The target is a DNA-binding transcriptional regulator of the ArsR family, possibly just one domain of it. The site is a largely helical surface that mixes acidic side chains with arginines, small hydrophobic residues and a tryptophan.

Target sequence: MASTFAVLADPHRREILDVLRAGERPVNDLVDWLALTQPAVSKHLRVLREAGLVEVRRDAQRRLYRLRAEPLAEVDAWLAPYRRMWERSLDALEERLDGMDG

The starting design is an antibody Fv: VH: QVQLQQSDAELVKPGASVKISCKASGYTSSSNYLHWVKQKPEQGLEWIGYIDLKSGSTKYNEKFKGKATLTADKSSSTAYMQLNSLTSEDSAVYFCKMSYIGYWGQGTTLTVSS VL: DIVMTQSQKFMSTSLGNRVSVTCKASQNIWTIIAWFQQKPGQSPKTLIYSARIRASGVPDRFTGSGSGTDFTLTINNVQSEDLAEYFCQQGYKTIPTFGGGTKLEIK

Backbone model:
Amino acid sequence: MASTFAVLADPHRREILDVLRAGERPVNDLVDWLALTQPAVSKHLRVLREAGLVEVRRDAQRRLYRLRAEPLAEVDAWLAPYRRMWERSLDALEERLDGMDG
Amino acid sequence: QVQLQQSDAELVKPGASVKISCKASGYTSSSNYLHWVKQKPEQGLEWIGYIDLKSGSTKYNEKFKGKATLTADKSSSTAYMQLNSLTSEDSAVYFCKMSYIGYWGQGTTLTVSS
Amino acid sequence: DIVMTQSQKFMSTSLGNRVSVTCKASQNIWTIIAWFQQKPGQSPKTLIYSARIRASGVPDRFTGSGSGTDFTLTINNVQSEDLAEYFCQQGYKTIPTFGGGTKLEIK
């Protein structure tokens, strides 16, 4: 699998994924929201598609892109131990605050 | 850099129609959609619709169907909005803009005297 | 339609202070929100899009935050030229809608 982290490092690619959460969109809708050139958006979509983060289907004479979240599992798995560290820090603070009442 | 030049302010009588223009020039690589927005001092901003400058395809806010008609001249990169059956409620500043978050025209003030 | 609510119509502050303009969406819009600045007598200007990303040429004292339904535009170190009205806009649904606006006064 191509590195999902490398693909997500680009803020425009993250923006594209965010917009696609609302549903399938043609390229022109993405260009309209992002204020990027159509060639630039198309290049980002190719990178995202090759990483498995979007897929395209044909609807008559246009192409509709939609989000595929499966490769994001790699990022989620990487974040899990860091979330647990944060949870431990919050538990420690909560215990300290409770002790102040006593 | 995109520049949007709108037609001059209009003073019209109730019942009339008016046609406001918006000419796009400069670098336009971002979007083919030209949006129209209405602004009244107390009611804020309302989206009217867009027109795709290349295909002529339109999408309207349901509130403005029948009131507004969007057209474009592809050869001159000029969009038009016609407002029909004008009343005092149509008095507002009307903006064109390129893309949802892009550049705004200077605005066209419409005053319907009644 | 998604209703965008800016509960404060007017805000007043002093030079150098920090202010926060809030916007609430009637349903989850994730991060698909933009903020505009409109100075008196001028057209709106884009400040922030995608909740946190500054548009080109916008000073770093303007920041955006939030996700889901609650969003904030923060202006740090307020300057005299920040006298303006601030609007939010959602782009999550096909029909965009705007907040009612918040006018910032500088005393």
């Amino acid at each position: 699998m191509a590195s999902t982290f490398a693909v997500l490092a680009d803020p425009h690619r993250r923006e594209i994924l965010d917009v696609l959460r609302a549903g399938e969109r043609p390229v022109n809708d993405l260009v309209d929201w992002l204020a990027l050139t159509q060639p630039a958006v198309s290049k980002h979509l190719r990178v995202l598609r090759e990483a498995g983060l979007v897929e395209v289907r044909r609807d008559a004479q246009r192409r509709l892109y939609r989000l595929r979240a499966e490769p994001l599992a790699e990022v989620d798995a990487w974040l899990a131990p860091y979330r647990r560290m944060w949870e431990r820090s919050l538990d420690a603070l909560e215990e300290r605050l409770d002790g102040m009442d006593g | 850099q995109v520049q949007l030049q709108q037609s001059d302010a209009e003073l019209v009588k109730p019942g009339a129609s008016v046609k406001i223009s918006c000419k796009a020039s400069g670098y336009t690589s971002s979007s083919n959609y030209l949006h129209w927005v209405k602004q009244k001092p107390e009611q804020g901003l309302e989206w009217i619709g867009y027109i795709d400058l290349k295909s002529g395809s339109t999408k309207y806010n349901e509130k403005f169907k029948g009131k507004a008609t969007l057209t474009a001249d592809k050869s001159s990169s000029t969009a038009y909005m016609q407002l029909n059956s004008l009343t005092s409620e149509d008095s507002a500043v009307y903006f064109c803009k390129m893309s949802y978050i892009g550049y705004w025209g200077q605005g066209t003030t419409l005053t319907v005297s009644s | 339609d998604i209703v965008m609510t800016q509960s404060q119509k007017f805000m007043s502050t002093s030079l150098g202070n920090r202010v926060s303009v809030t916007c609430k969406a009637s349903q989850n819009i994730w991060t698909i929100i933009a903020w505009f600045q409109q100075k008196p007598g001028q057209s709106p200007k884009t400040l922030i899009y995608s909740a946190r990303i500054r548009a080109s040429g916008v000073p770093d004292r303007f920041t955006g935050s939030g996700s889901g339904t609650d969003f904030t535009l923060t202006i740090n170190n307020v300057q005299s030229e920040d006298l303006a009205e601030y609007f939010c806009q959602q782009g999550y649904k096909t029909i965009p809608t705007f907040g009612g606006g918040t006018k910032l006064e500088i005393k």

All structures and binding effects here are computed predictions, not experimental findings. Antibody residues carry HC (heavy chain) or LC (light chain) and are numbered sequentially along each chain; unprefixed residues belong to the target. Each mutant is compared with the reference, the best design so far.

The first substitution, HC p.Asp52Ser, changes a CDR-H2 residue that only grazes Asn28. The mutant ranks lower and cannot be placed reliably on the target. So faint a contact does not explain the loss.

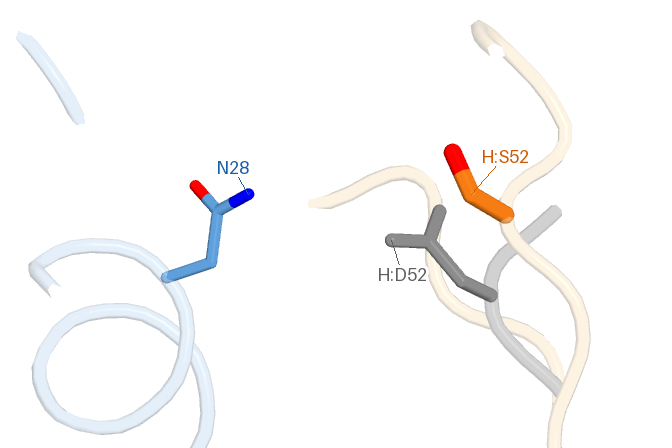
HC p.Asp52Ser near Asn28, with the old side chain gray, the new one orange and target residues blue. The close-ups each come from a single predicted structure, whose polar contacts are dashed; a bond that most other predictions lack is treated as absent in the text.

HC p.Ser30Ile alters a CDR-H1 residue lying loosely against Val31, Asp32, Leu36 and Thr37. Predicted binding is about the same. Isoleucine only brushes Val31, Leu36 and Thr37, probably burying too little surface to matter.

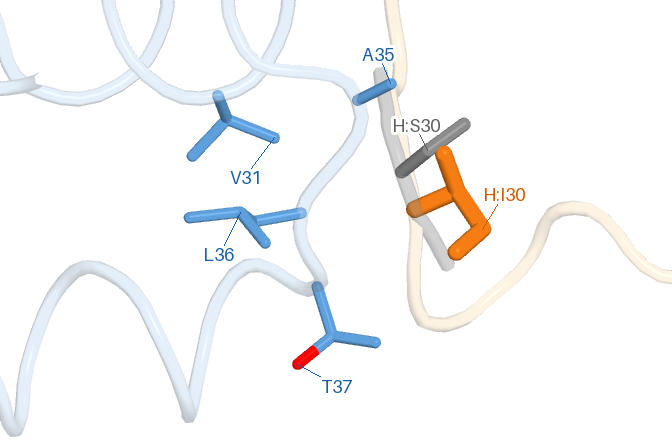
HC p.Ser30Ile with Val31, Ala35, Leu36 and Thr37.

In CDR-H3, HC p.Ser99Thr replaces a serine that rests against Asp32 and hydrogen-bonds to its backbone. The ranking hardly moves. Threonine bonds to Asp32 through its own backbone, so one polar contact may simply stand in for another.

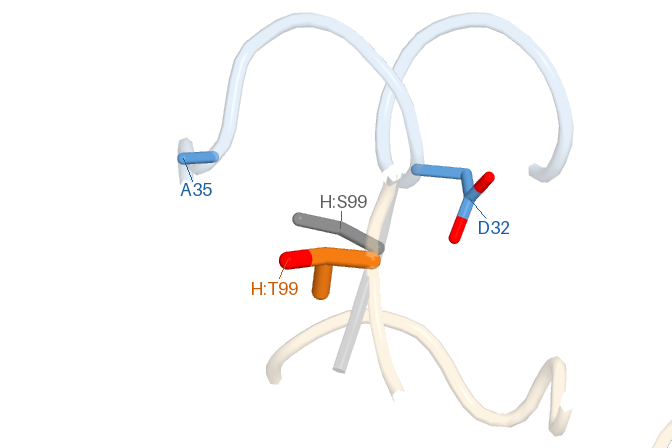
HC p.Ser99Thr with Asp32 and Ala35.

Next door, HC p.Tyr100Gln removes a ring that lies against Asp32 and Trp33, at a position sharing a backbone-to-backbone hydrogen bond with Asp32. Predicted binding is much stronger, and this mutant becomes the reference. Glutamine keeps the backbone bond and the Trp33 contact while adding a side-chain hydrogen bond to Asp32, although HC Ser99 loses its own. A flexible amide likely suits this carboxylate better than a bulky ring does.

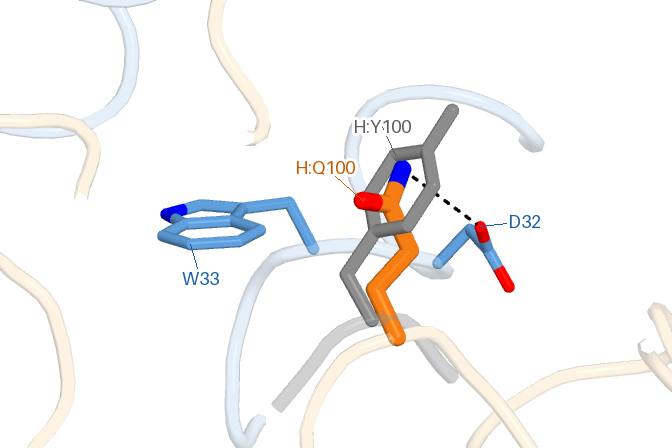
HC p.Tyr100Gln with Asp32 and Trp33.

HC p.Ser99Asp changes the serine that now simply leans on Asp32. The modelled interface deteriorates. The new carboxylate sits close to that of Asp32, and repulsion probably outweighs the contacts CDR-H1 gains with Asn28 and Thr37.

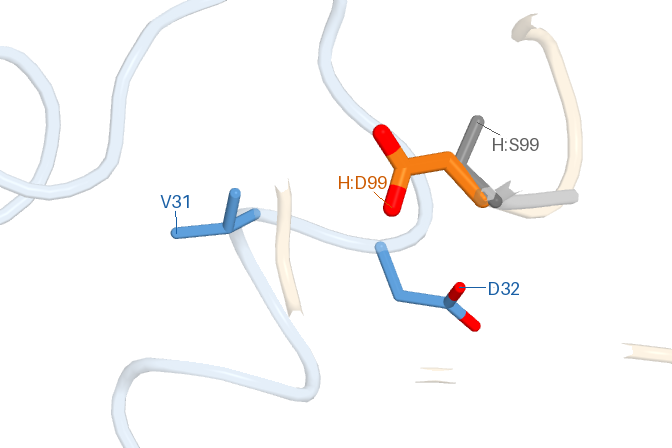
HC p.Ser99Asp with Val31 and Asp32.

The next mutant combines HC p.Tyr33Arg, HC p.Ile101Asn, HC p.Gly102Arg and LC p.Thr94Asp. HC Tyr33 contacts Asn28, Asp29 and Asp32, hydrogen-bonding to Asp29, and HC Ile101 touches Trp33 and Ala35. HC Gly102 has no lasting contact, while LC Thr94 skims Arg25. The mutant ranks higher, and the whole set is carried forward.

HC Arg33 forms salt bridges with Asp29 and Asp32, HC Asn101 bonds to the Trp33 backbone, and HC Arg102 reaches Ala35. LC Asp94 makes no persistent contact. A positive charge facing the acidic pair is an appealing explanation, but no substitution is tested alone.

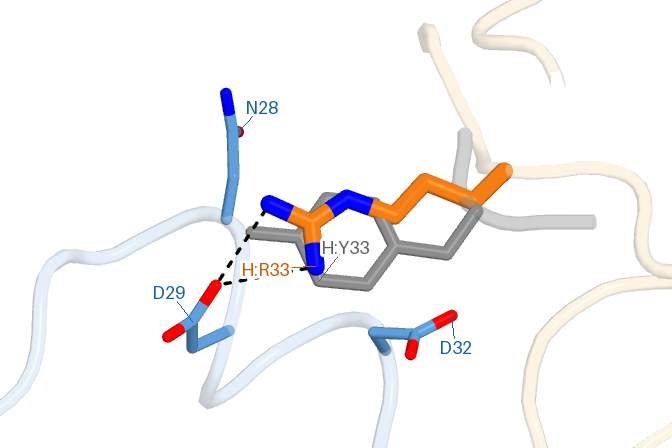
HC p.Tyr33Arg with Asn28, Asp29 and Asp32.

LC p.Ala34Tyr enlarges a small CDR-L1 residue that sits against Trp33. Predicted binding is much weaker, and no dependable binding mode emerges. There is probably too little room for a ring here.

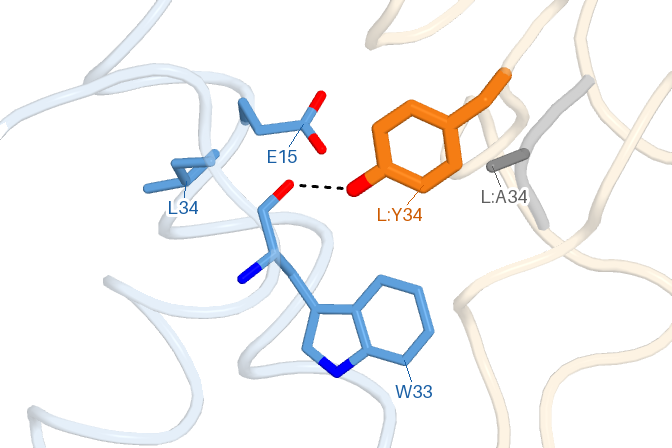
LC p.Ala34Tyr with Glu15, Trp33 and Leu34.

HC p.Ser99Phe puts a ring in place of the serine adjoining Asp32. The mutant ranks about level with the reference. Phenylalanine spreads across Val31, Asp32 and Ala35, but LC Tyr49 loses touch with Glu15, Leu34 and Ala35. The gains and losses may cancel.

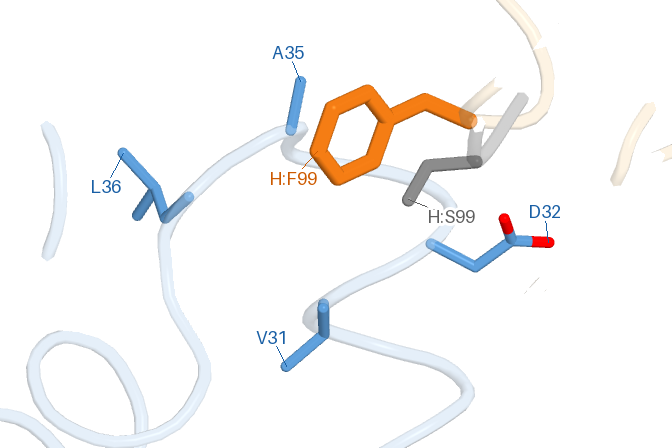
HC p.Ser99Phe with Val31, Asp32, Ala35 and Leu36.

LC p.Trp30Asn, LC p.Ile33Val, LC p.Gly91His and LC p.Tyr92His come together. LC Trp30 covers Arg21 and Ala22, while LC Tyr92 touches Ala22 and bonds through its backbone to Arg25. LC Ile33 and LC Gly91 graze Trp33, the glycine also Arg25. The modelled interface deteriorates sharply.

LC Asn30 hydrogen-bonds to Arg21, LC Val33 has no regular partner, and LC His91 presses against Trp33. LC His92 loses the Arg25 bond and scarcely reaches Ala22. A looser hold on Ala22 and Arg25 may contribute, as may crowding near Trp33.

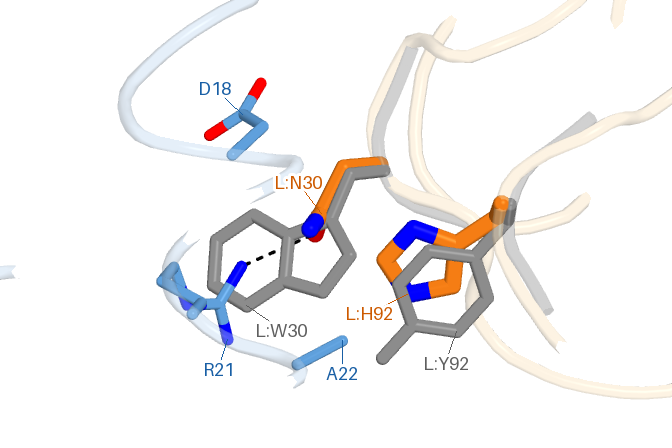
LC p.Trp30Asn and LC p.Tyr92His with Asp18, Arg21 and Ala22, the old binder laid onto the new pose.

Another mutant carries HC p.Arg33Ile, HC p.His35Tyr, HC p.Gln100His and LC p.Ile53Tyr. The original heavy-chain residues all bond to Asp32, the arginine to Asp29 as well, and LC Ile53 lies against Glu15. This combination ranks far lower and yields no trustworthy model of the complex. Replacing the polar partners of Asp32 all at once is a plausible cause, though blame cannot be divided.

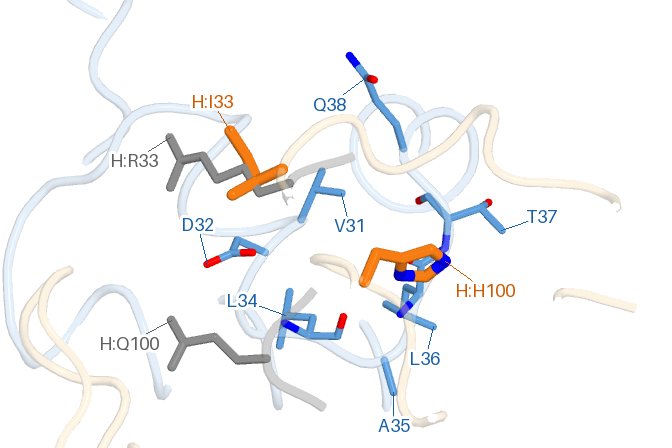
HC p.Gln100His and HC p.Arg33Ile, overlaid on the reference pose, with Val31, Asp32 and Leu34 through Gln38.

HC p.Ser30Leu and HC p.Ser31Gly, both at the fringe near Gln38, are paired with LC p.Ile32Lys and LC p.Ser50Gly. LC Ile32 nestles against Val19, Ala22 and Trp33, and LC Ser50 hydrogen-bonds to Trp33. Predicted binding is weaker.

HC Leu30 gains Thr37 and HC Gly31 stays peripheral, but LC Lys32 gives up Ala22 and LC Gly50 cannot keep the Trp33 bond. That lost bond and a charge on a hydrophobic patch are both possible costs.

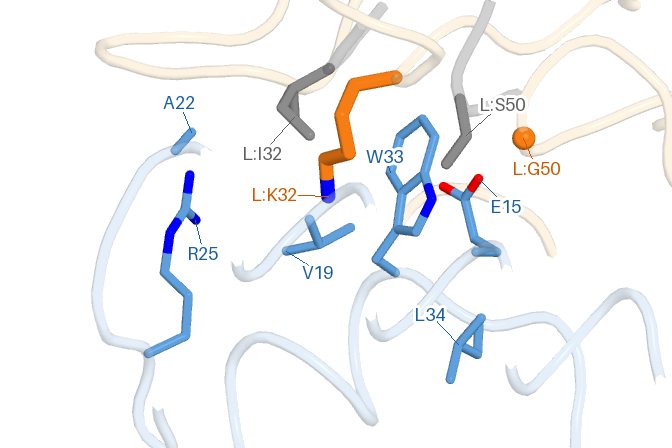
LC p.Ile32Lys and LC p.Ser50Gly with Glu15, Val19, Ala22, Arg25, Trp33 and Leu34.

HC p.Gln100Val, LC p.Ala34Ile, LC p.Ser50Phe and LC p.Gly91Ile all change neighbors of Trp33, including the glutamine bonded to Asp32 and the serine bonded to Trp33 itself. The mutant ranks far lower, and its position on the target is uncertain. The set removes hydrogen-bonding side chains and adds bulk around the tryptophan; either could be responsible.

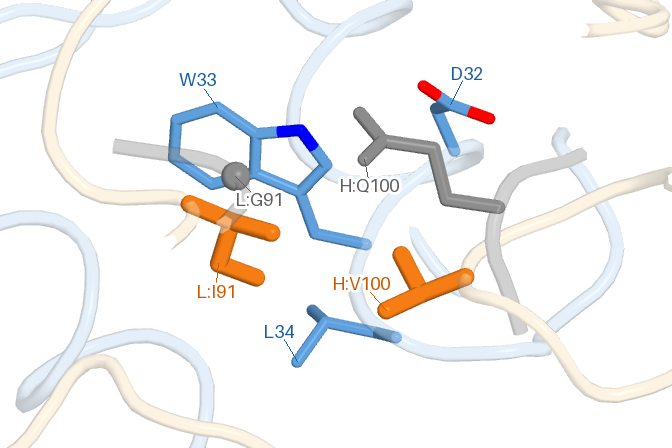
HC p.Gln100Val and LC p.Gly91Ile with Asp32, Trp33 and Leu34.

Next come HC p.Ser30Glu, HC p.Asn101Ser, LC p.Ser50Asp and LC p.Tyr92Arg. HC Ser30 skims Gln38 and Pro39, HC Asn101 and LC Ser50 bond to Trp33, and LC Tyr92 engages Ala22 and Arg25. Predicted binding is far weaker.

HC Glu30 meets Thr37, and HC Ser101 preserves the bond to the Trp33 backbone. LC Asp50, however, loses its Trp33 bond and approaches the like-charged Asp18, while LC Arg92 keeps Ala22 but drops Arg25. The light-chain changes look the likelier culprits.

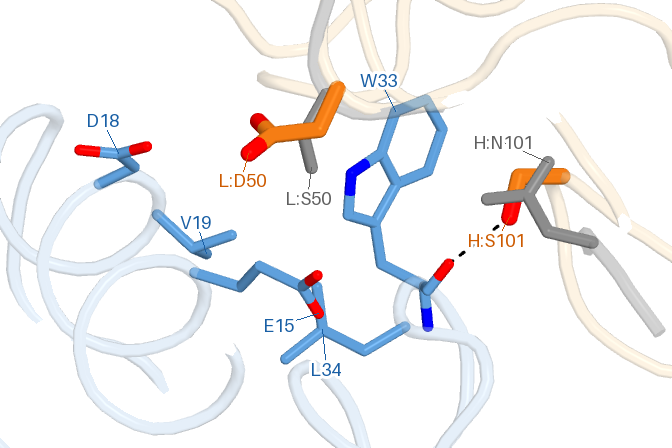
LC p.Ser50Asp and HC p.Asn101Ser with Glu15, Asp18, Val19, Trp33 and Leu34.

On its own, LC p.Trp30Asp replaces the ring covering Arg21 and Ala22. The modelled interface improves, making this the new reference. Aspartate forms a salt bridge with Arg21 and still touches Ala22. Charge pairing apparently outweighs the lost aromatic surface; the earlier asparagine offered no charge and came with other substitutions.

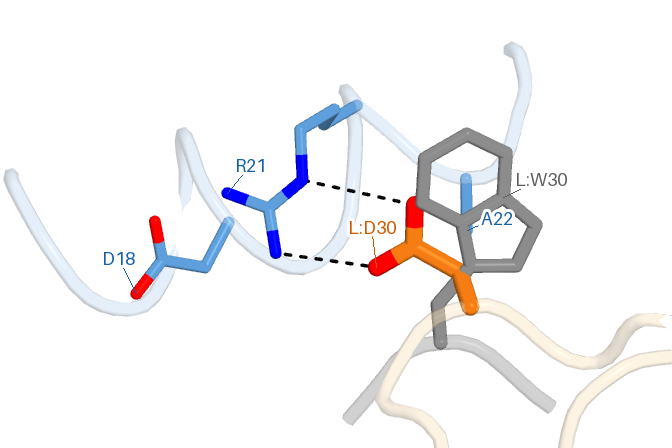
LC p.Trp30Asp with Asp18, Arg21 and Ala22.

HC p.Ser99Gly and HC p.Gln100Lys change residues facing Asp32. They are joined by LC p.Ile32Leu, on the Val19, Ala22 and Trp33 patch, and LC p.Ile33Leu, at the edge of Trp33. Predicted binding is essentially unchanged.

Both leucines reproduce the old contacts, while HC Gly99 hardly reaches Asp32. HC Lys100 holds Asp32 through backbone bonds, without a salt bridge, and stays against Trp33. A level result can conceal opposing effects.

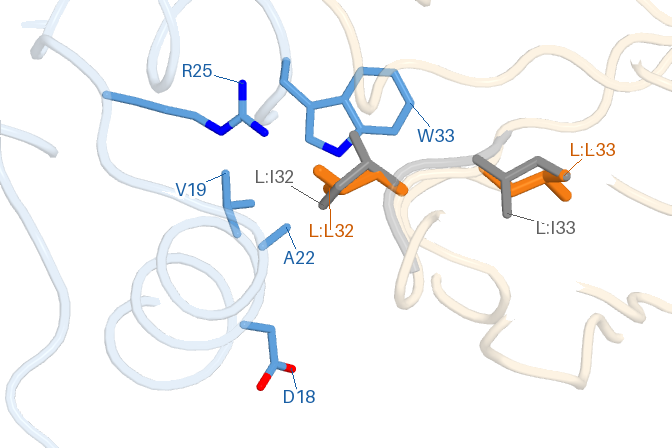
LC p.Ile32Leu and LC p.Ile33Leu with Asp18, Val19, Ala22, Arg25 and Trp33.

A further mutant joins HC p.Ser29Gly, HC p.His35Thr, LC p.Ala34Phe and LC p.Gly91Glu. HC Ser29 has no stable contact, HC His35 bonds to Asp32, and both light-chain residues lightly touch Trp33. It ranks far lower, with no convincing placement on the target. Enlarging LC Ala34 again coincides with a steep drop, though losing the histidine or filling the glycine's space could also matter.

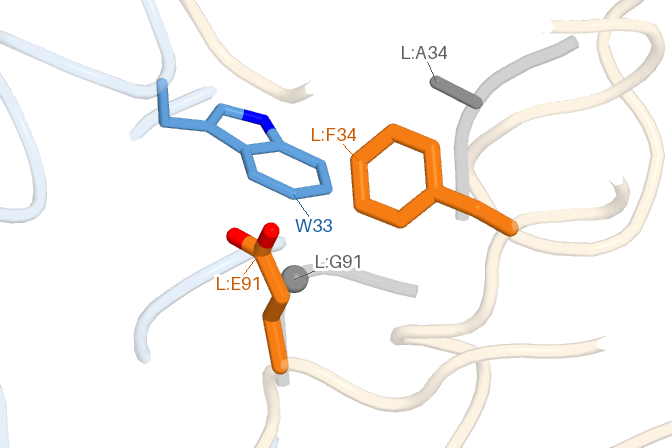
LC p.Gly91Glu and LC p.Ala34Phe with Trp33.

HC p.Ser99Gly alone removes the side chain resting on Asp32. Predicted binding is weaker. Glycine makes only a glancing contact and may loosen the loop. This suggests that something in the earlier combination containing it offset the cost.

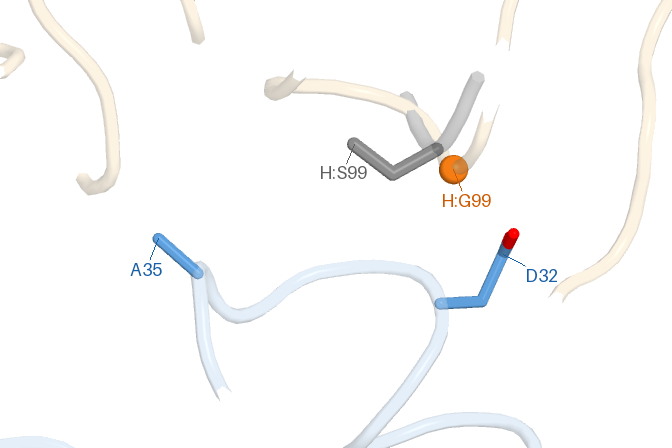
HC p.Ser99Gly with Asp32 and Ala35.

The best design overall ranks far above the start and has a confidently predicted interface. It carries HC p.Tyr33Arg, HC p.Tyr100Gln, HC p.Ile101Asn, HC p.Gly102Arg, LC p.Trp30Asp and LC p.Thr94Asp.

Final sequence: VH: QVQLQQSDAELVKPGASVKISCKASGYTSSSNRLHWVKQKPEQGLEWIGYIDLKSGSTKYNEKFKGKATLTADKSSSTAYMQLNSLTSEDSAVYFCKMSQNRYWGQGTTLTVSS VL: DIVMTQSQKFMSTSLGNRVSVTCKASQNIDTIIAWFQQKPGQSPKTLIYSARIRASGVPDRFTGSGSGTDFTLTINNVQSEDLAEYFCQQGYKDIPTFGGGTKLEIK

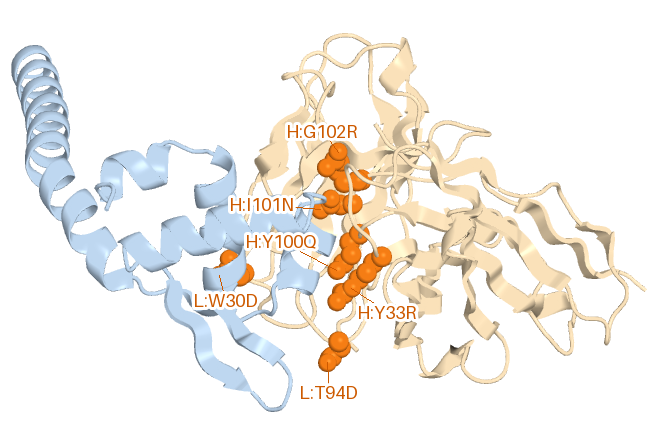
The whole final complex, with the target pale blue, the binder pale orange and side chains that differ from the start as orange spheres.

The predictions favor a binder organized around Asp32 and Trp33. Asp32 takes hydrogen bonds from HC His35 and HC Gln100, and HC Arg33 pairs with both it and Asp29. Across the site, an acidic residue at LC position 30 suits Arg21, while LC Arg52 forms a salt bridge with Asp18. Of these choices, only HC Gln100 and LC Asp30 are supported by single substitutions.

Around Trp33, the models favor an aliphatic residue at LC position 32, also covering Val19 and Ala22, and compact hydrogen-bonding side chains at LC position 50 and HC position 101. LC Tyr92 holds Ala22 and Arg25, HC Arg102 holds Ala35, and LC Tyr49 and LC Ile53 meet Glu15. HC position 99 tolerates serine, threonine or phenylalanine, but fares worse with aspartate or with glycine alone.

The predictions argue against bulk at LC position 34, acidic side chains beside Asp32, and replacing HC Asp52 with serine. On evidence from combined substitutions only, they also discourage enlarging LC Gly91, placing an acid near Asp18, or stripping Asp32 of its polar partners.